# A nanobody against an archaeal ATPase

The target was an ATPase from Archaea: MCLWVPEVTVVKRDGSREPFIYEKVVVSCLKAGATLEAARRIATKVLARLIAEDRKEVAAKELTRWILGMLREENEEWYRNWVVFDRAVKRRKTEEELKQREERG

The starting nanobody, numbered sequentially along its chain, was: QVQLVESGGGLVQSGDSLRLSCTASGRISSFELMGWYRQAPGKRRELVADIFYDGSTDYADSVKGRFTISRDNTKDTVYLQMNSLKPEDTAVYYCNAFNLRARRLYWGKGTQVTVSS

The two are predicted to dock like this:
């Protein structure tokens, strides 16, 4: 499945780059507690939007914002689960990101 | 071949309402996602709203509470009800429809919406 990839590059906060992968969006939604049907719907909306905007690159934070918005609209608990998991992992990184955001403005 | 035909655009005053419609025709009889994008002069094409086959919707923050998207799956038609229009909503509005299996996005020709103060 990795051979079938749209020509969209995801640019992460640290500047690293990876291909956009539809199935990765599905899995991320499932980890937040979404049903498979909802996870596929959200991933479909993300893919369609990237194609519609003729995106060759997209910031990972922008993708996350789109996905979280859709998760929240469907089920607040799915949004909270994502935030809880992100907070747990991000507790070690949060001081760095907050410092960067304050310095960049 | 799939054709999308928009209607309902026009010139209106700030605060007015418009209703756009768009019908898909051709051999493909179902689309997972249908939606509306808009493009103002000098700006990037941006999502306005979309609606999935099951009725699940998404809206741009700038139009939430003012615009409502809906679809009639039996007619392959999508609608955009635009209330409380602002000059900032002035753009060409494009209908689209997405077939996931083919990974193909089909576009209408666009309809102009102009909102004067």
């Amino acid at each position: 499945m990795c051979l079938w990839v749209p020509e969209v590059t995801v640019v992460k906060r640290d500047g690293s780059r990876e291909p956009f992968i539809y199935e990765k969006v599905v899995v991320s939604c499932l980890k937040a507690g979404a049903t498979l049907e909802a996870a596929r719907r959200i991933a479909t909306k993300v893919l369609a939007r990237l194609i519609a905007e003729d995106r060759k690159e997209v910031a990972a934070k922008e993708l996350t914002r789109w996905i979280l918005g859709m998760l929240r609209e469907e089920n607040e608990e799915w949004y909270r689960n994502w935030v809880v998991f992100d907070r747990a992992v991000k507790r070690r990184k949060t001081e760095e990101e907050l410092k960067q955001r304050e310095e960049r403005g | 071949q799939v054709q999308l035909v928009e209607s309902g655009g026009g010139l209106v005053q700030s605060g007015d309402s418009l209703r756009l419609s768009c019908t898909a025709s051709g051999r493909i009889s179902s689309f997972e996602l249908m939606g509306w994008y808009r493009q103002a002069p000098g700006k990037r094409r941006e999502l306005v709203a979309d609606i999935f086959y099951d009725g699940s919707t998404d809206y741009a923050d700038s139009v939430k509470g003012r615009f409502t998207i809906s679809r009639d799956n039996t007619k392959d038609t999508v609608y955009l009800q635009m209330n409380s229009l602002k000059p900032e909503d002035t753009a060409v509005y494009y209908c689209n429809a997405f077939n996931l299996r083919a990974r193909r996005l089909y576009w209408g020709k666009g309809t102009q919406v102009t909102v004067s103060s």

All structures and binding effects described here were computed, not measured.

## CDR1 and the CDR3 hydrophobic patch

The L33V/R103I mutant looked like an improvement in predicted binding over the starting design. In CDR1, Leu33 had rested against target Lys45, and the shorter valine lay against Thr44 and Ala48 as well. The binder's Asp50 also settled against Lys45. In CDR3, Arg103 had leaned on target Leu47, whereas isoleucine only grazed Trp4, Leu47 and Ile51. A closer fit to the helix or the removal of a charge from greasy surroundings could have helped, and both changes went into the working design.

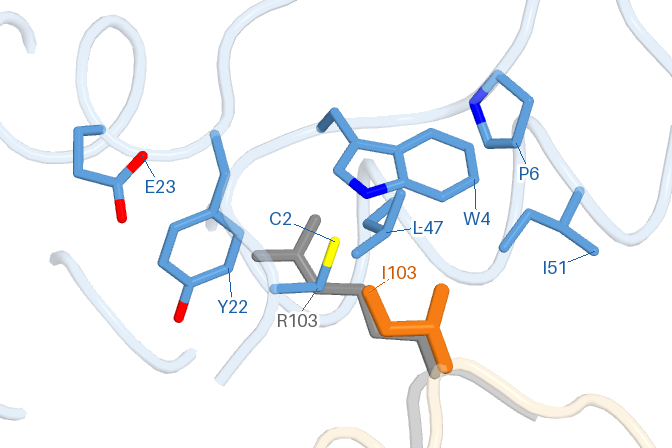
R103I near target Trp4, Tyr22, Leu47 and Ile51, with the old side chain gray, the new one orange and target residues blue. Here and below, any dashes link polar atoms that lie close in one sampled model; a bond that most other predictions lack is treated as absent in the text.

Predicted binding under F98Y and L100F, both in CDR3, was badly impaired. Phe98 lay across target Thr44, Leu47, Ala48 and Ile51, a largely nonpolar helix face, and tyrosine met the same residues. Phe100 traded the leucine's contact with target Thr44 for Tyr22 and Leu47, while the binder's Val33 lost Lys45 and Ala48. The added hydroxyl or the extra bulk may have disturbed the seating of the neighboring loop.

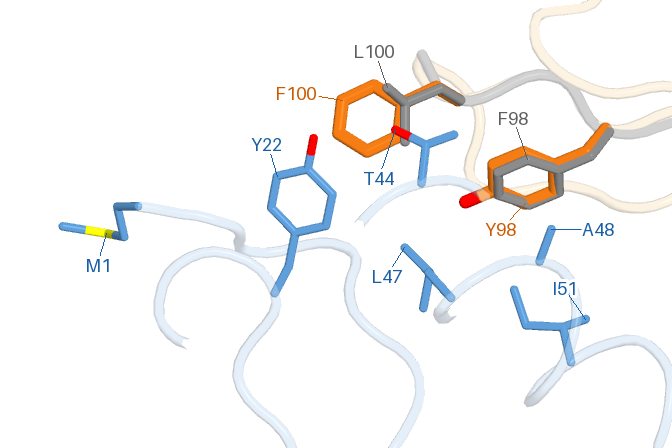
F98Y and L100F with target Tyr22, Thr44, Leu47, Ala48 and Ile51.

Introducing D54N and F98L gave a steep decline in predicted binding. In CDR2, Asn54 stayed against target Arg41 but, being neutral, could not keep the aspartate's salt bridge. Leu98 reached only Ala48 of the patch the ring had covered, and the binder's Val33 came away from Lys45. Either the missing charge or the thinner hydrophobic cover could have been responsible.

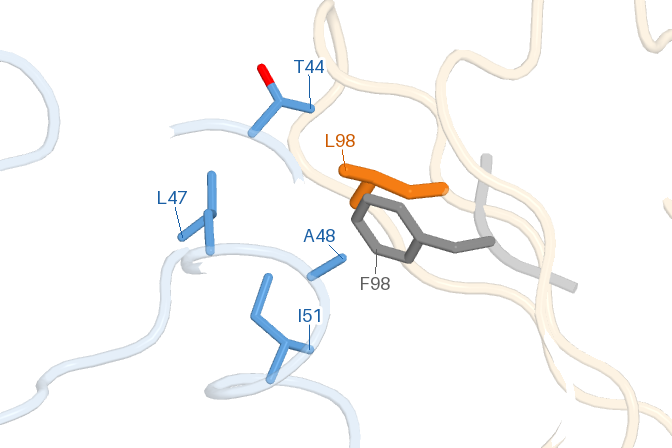
F98L with target Thr44, Leu47, Ala48 and Ile51.

The F52L/F98K mutant was expected to bind far more weakly than the working design. Phe52 in CDR2 had covered target Arg41 and Thr44, but this mutant could not be placed reliably, so its new contacts were unknown. I suspected the lysine, since burying a charge on the nonpolar surface beneath Phe98 would be costly.

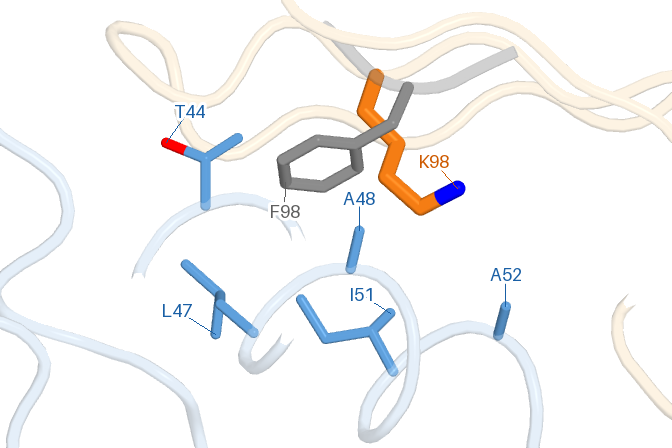
F98K with target Thr44, Leu47, Ala48, Ile51 and Ala52.

In the F98Y/I103S mutant, the binder's modelled hold on the target was much weaker. Ser103 replaced the isoleucine's glancing contacts with a hydrogen bond to the backbone of target Trp4, and framework Tyr37 picked up target Glu53. Tyr98 kept the phenylalanine's neighbors, although the binder's Val33 again lost Ala48. Those contacts hardly explained so large a drop, but a poorly accommodated hydroxyl was one possibility.

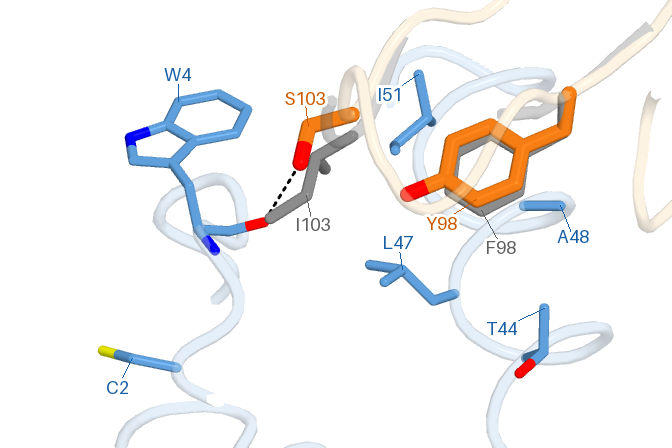
F98Y and I103S with target Trp4, Thr44, Leu47, Ala48 and Ile51.

## The flanks of CDR2 and CDR3

Honestly, the D58E/F98Y mutant looked like a long step backward in the prediction. Asp58 in CDR2 had only brushed target Lys45 and Met70, and glutamate offered the same charge on a longer arm. Both changes were conservative on paper, yet no dependable complex emerged to show what had become of those contacts or of the ring at 98.

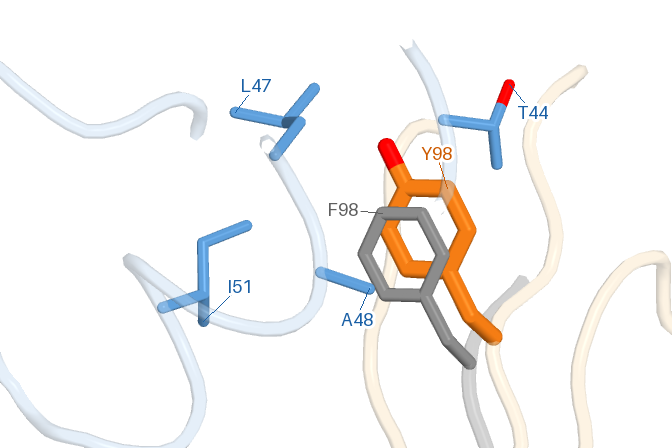
F98Y with target Thr44, Leu47, Ala48 and Ile51.

Computed binding under D58T and F98V was severely impaired. Threonine removed a charge from the edge of the interface, and valine put a short, branched side chain where the ring had been. The binding geometry was uncertain, so I could only infer that valine was too small to span the target helix from Thr44 to Ile51.

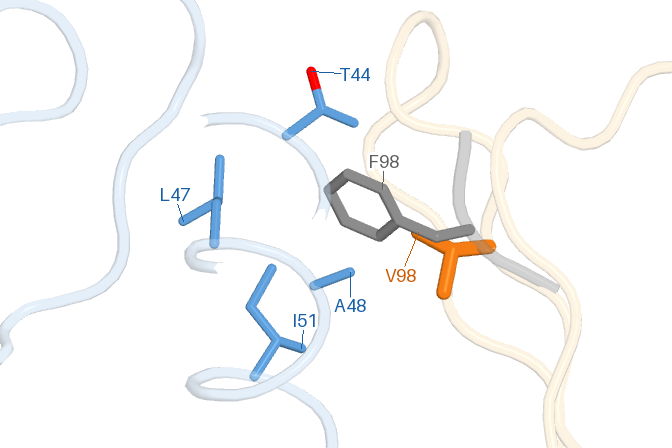
F98V with target Thr44, Leu47, Ala48 and Ile51.

With D54G and L105Y came a sharp fall in predicted binding. Asp54 had formed the salt bridge to target Arg41, and Leu105 in CDR3 had rested on target Ile51 and Ala52. The mutant found no convincing position on the target, even with Phe98 intact. Glycine gave up the charge and may have loosened CDR2, while tyrosine may have been too bulky for the leucine's place.

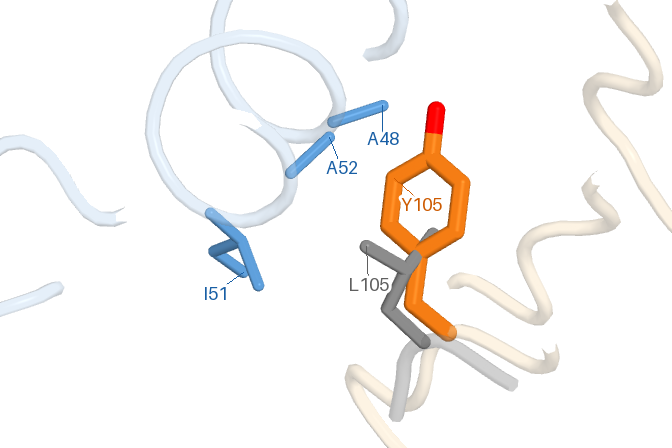
L105Y with target Ala48, Ile51 and Ala52.

The F98P/L100Q mutant was predicted to bind much more weakly than the working design. Proline removed the ring from the target helix and restricted the CDR3 backbone, while glutamine put a polar group where Leu100 had met target Thr44. A distorted, less hydrophobic loop seemed plausible, though there was no trustworthy structure to check that against.

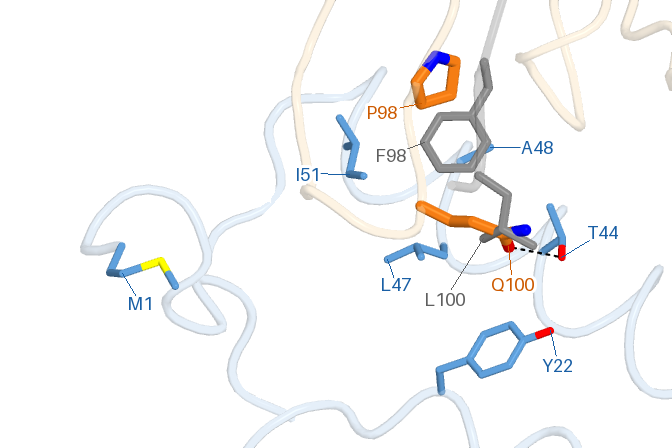
F98P and L100Q with target Tyr22, Thr44, Leu47, Ala48 and Ile51.

In the I103V/L105P mutant, the binder's predicted hold was essentially unchanged. Val103 only skimmed target Trp4, and Pro105 kept Ile51 but let go of Ala52. The binder's Val33 lost Lys45, while its Glu32, Tyr37 and Arg44 gained contact with target Thr44, Glu53 and Arg55, respectively. Gains and losses may have cancelled, and neither change was carried forward.

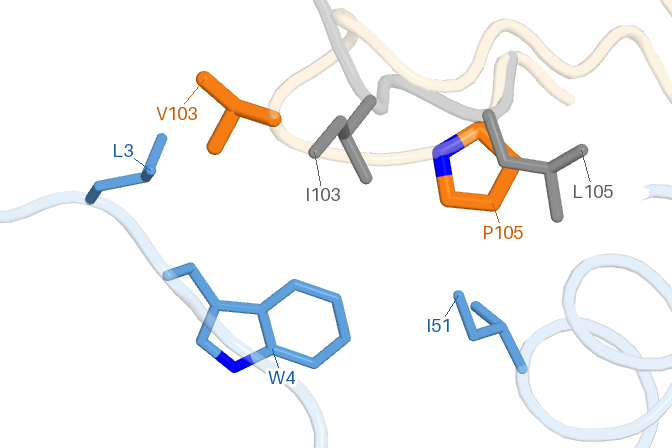
I103V and L105P with target Leu3, Trp4 and Ile51, the old binder laid onto the new pose.

The F98K/L100F mutant looked like a major setback for computed binding. Phe98 and Leu100 had both met the target helix at Thr44, and their replacements could not be located with any certainty. A ring at 100 apparently did not make up for exchanging the one at 98 for a charged, flexible chain.

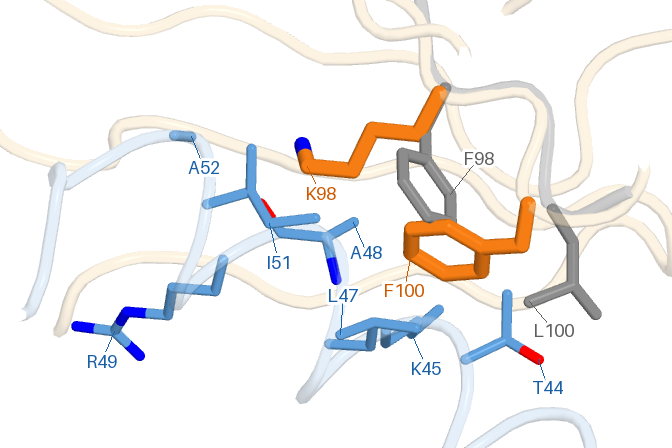
F98K and L100F laid onto the earlier design's pose, with target Thr44, Leu47, Ala48 and Ile51.

Modelled binding under N96Q and F98W was greatly impaired. Asn96 in CDR3 had made only a faint contact with target Ala52, just beyond the patch under Phe98. Both replacements kept the general chemistry and added size, so crowding was a reasonable guess, but the complex was too uncertain to confirm it.

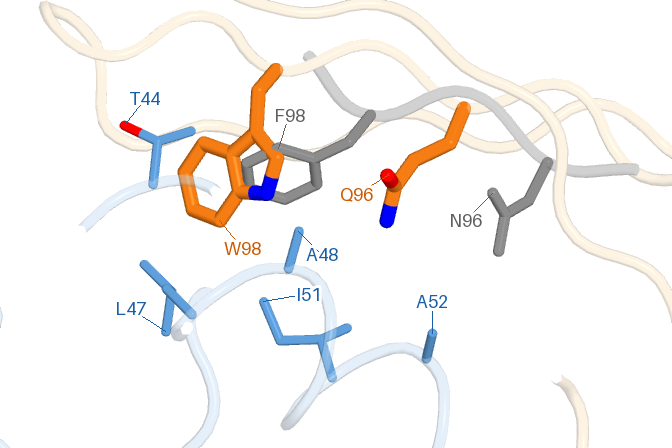
N96Q and F98W with target Thr44, Leu47, Ala48, Ile51 and Ala52.

## Around target Arg41, Thr44 and Lys45

Introducing F52E and S56W into CDR2 brought a large decline in predicted binding. Glu52 lay against target Arg41 and Lys45, where the ring had met Arg41 and Thr44, but formed no salt bridge. Trp56 kept the serine's Arg41 contact and backbone hydrogen bond to Lys45, reached target Ile42 and Glu74, and hydrogen-bonded to the latter. The binder's Val33 lost Ala48. The contacts did not account for the result, though partly burying a carboxylate or fitting in an indole may have cost more than it returned.

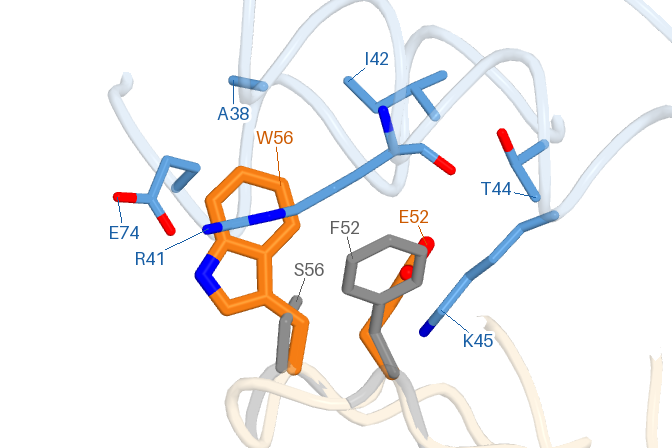
F52E and S56W with target Arg41, Ile42, Thr44, Lys45 and Glu74.

The E32N/F52S mutant was expected to bind more strongly than the working design. Ser52 kept target Arg41 and gave up Thr44, which Asn32 in CDR1 now met more fully than the glutamate had. In the framework, Tyr37 reached target Glu53 and the backbone of the binder's Leu47 hydrogen-bonded to it. Val33 lost Ala48 here too, so that loss alone was a poor guide. The smaller side chains may have let the nanobody settle differently, and both changes joined the working design.

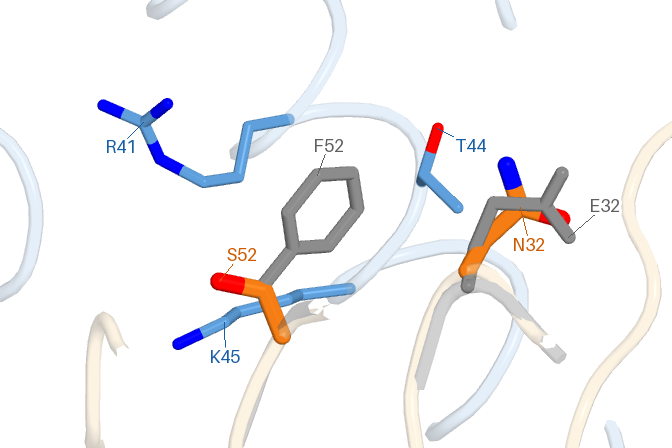
E32N and F52S with target Arg41, Thr44 and Lys45.

In the D58W/F98R mutant, the computed hold on the target was far weaker. Asp58 had by then come to rest against target Met70, and Phe98 still covered its nonpolar patch. No reliable arrangement emerged for the replacements. Arginine presumably suited that patch no better than lysine, although the bulky tryptophan could have contributed.

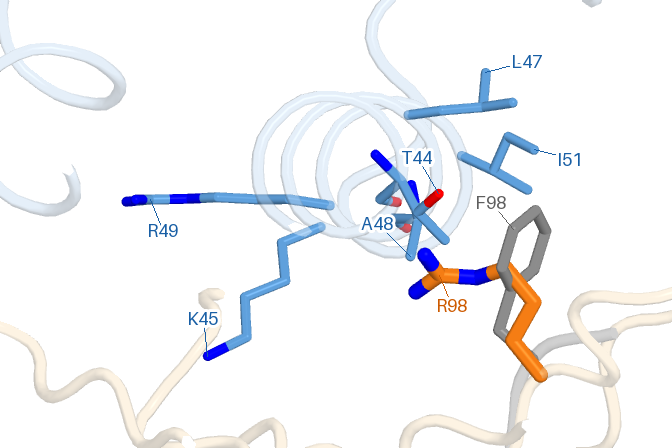
F98R laid onto the earlier design's pose, with target Thr44, Leu47, Ala48 and Ile51.

The Y53V/S56N mutant looked like a step forward in predicted binding. Asn56 retained the serine's contact with target Arg41 and its backbone hydrogen bond to Lys45, and added a side-chain hydrogen bond to that lysine, whose ammonium group is a natural partner for an amide oxygen. Neither tyrosine nor valine at CDR2 position 53 touched the target consistently. The new bond was the visible explanation, but an effect of Val53 on loop shape could not be excluded. Both changes were kept.

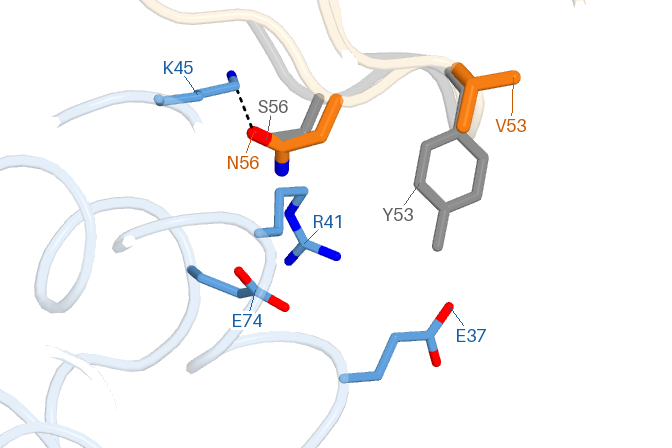
Y53V and S56N with target Glu37, Arg41, Lys45 and Glu74.

## Along the target helix to Ala52

Predicted binding under D50E and F98Y was heavily impaired. Asp50 in CDR2 had made a salt bridge to target Lys45, and the longer glutamate touched the lysine without keeping that bridge. Tyr98 retained the ring's usual neighbors. Elsewhere, the binder's Val33 lost Lys45, Asn56 lost its backbone hydrogen bond to it, and framework Arg45 lost a hydrogen bond to the backbone of target Ala52. The network around the lysine seemed sensitive to geometry, though either change could have upset it.

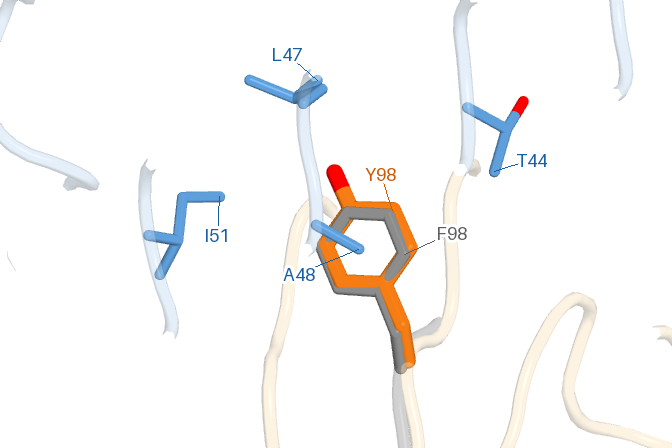
F98Y with target Thr44, Leu47, Ala48 and Ile51.

Putting in N32K and L105F produced a decline in modelled binding. Lys32 only grazed target Thr44, where asparagine had sat snugly, while Phe105 added target Ala48 to the leucine's Ile51 and Ala52. The looser CDR1 contact, a positive charge near a basic stretch of helix, or crowding by the ring might each have outweighed the extra hydrophobic contact.

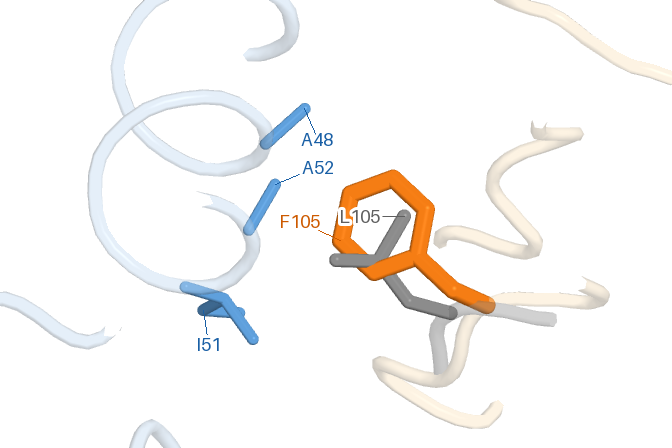
L105F with target Ala48, Ile51 and Ala52.

The D54P/F98L mutant was predicted to bind far more weakly than the working design. Pro54 stayed beside target Arg41 without the salt bridge, and Leu98 again reached only Ala48. The binder's Asn56 switched its side-chain hydrogen bond from Lys45 to Arg41. Removing Asp54 also relieved a close approach to the like-charged target Glu37, but that apparently did not offset the losses.

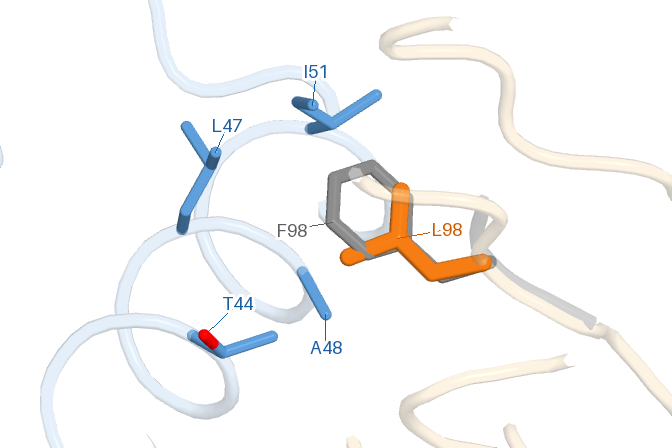
F98L with target Thr44, Leu47, Ala48 and Ile51.

## The whole interface

The best design carried L33V, R103I, E32N, F52S, Y53V and S56N. It was predicted to bind far better than the starting nanobody, and its interface was modelled with confidence.

Its sequence was: QVQLVESGGGLVQSGDSLRLSCTASGRISSFNVMGWYRQAPGKRRELVADISVDGNTDYADSVKGRFTISRDNTKDTVYLQMNSLKPEDTAVYYCNAFNLRAIRLYWGKGTQVTVSS

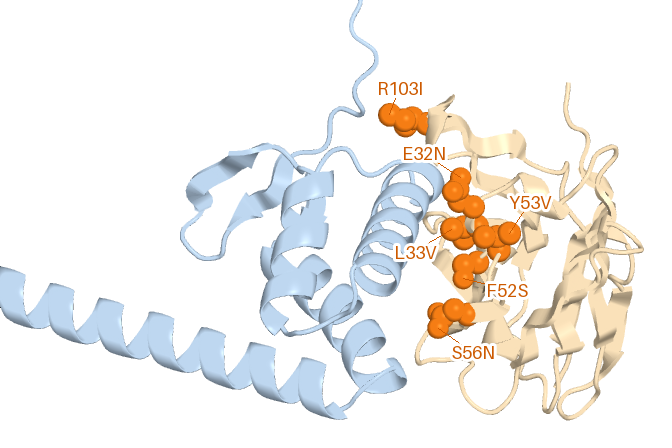
The final complex, with the target pale blue, the binder pale orange and the side chains that differ from the start as orange spheres.

The predictions favored hydrophobic cover over the target helix from Thr44 to Ala52, centered on the binder's Phe98. Every mutant that replaced it fared far worse, whether the substitute was smaller, larger, charged or merely hydroxylated. It was never changed alone, but the pattern held across many partner changes. Around it, Leu100 met target Tyr22 and Thr44, Leu105 covered Ile51 and Ala52, and framework Tyr37 and Trp107 closed in on Ala52. Smaller nonpolar residues at 103 and 105 were tolerated together, whereas aromatics at 100 or 105 appeared only in mutants that lost ground.

Opposite target Arg41 and Lys45, the predictions favored compact side chains: Asp50 and Asp54 for the salt bridges, Asn56 for hydrogen bonds, Ser52 against the arginine and Val33 against the lysine, with Asn32 nearby on Thr44. Framework Asp61 and Lys64 added salt bridges to target Arg65 and Glu73, though their importance went untested.

Since all the changes came in pairs, these preferences remained inferences. They favored keeping phenylalanine at 98 and aspartate at 50 and 54, using small, neutral polar residues at 32, 52 and 56, and avoiding charge on the nonpolar patch or extra bulk added simply to touch more of the target.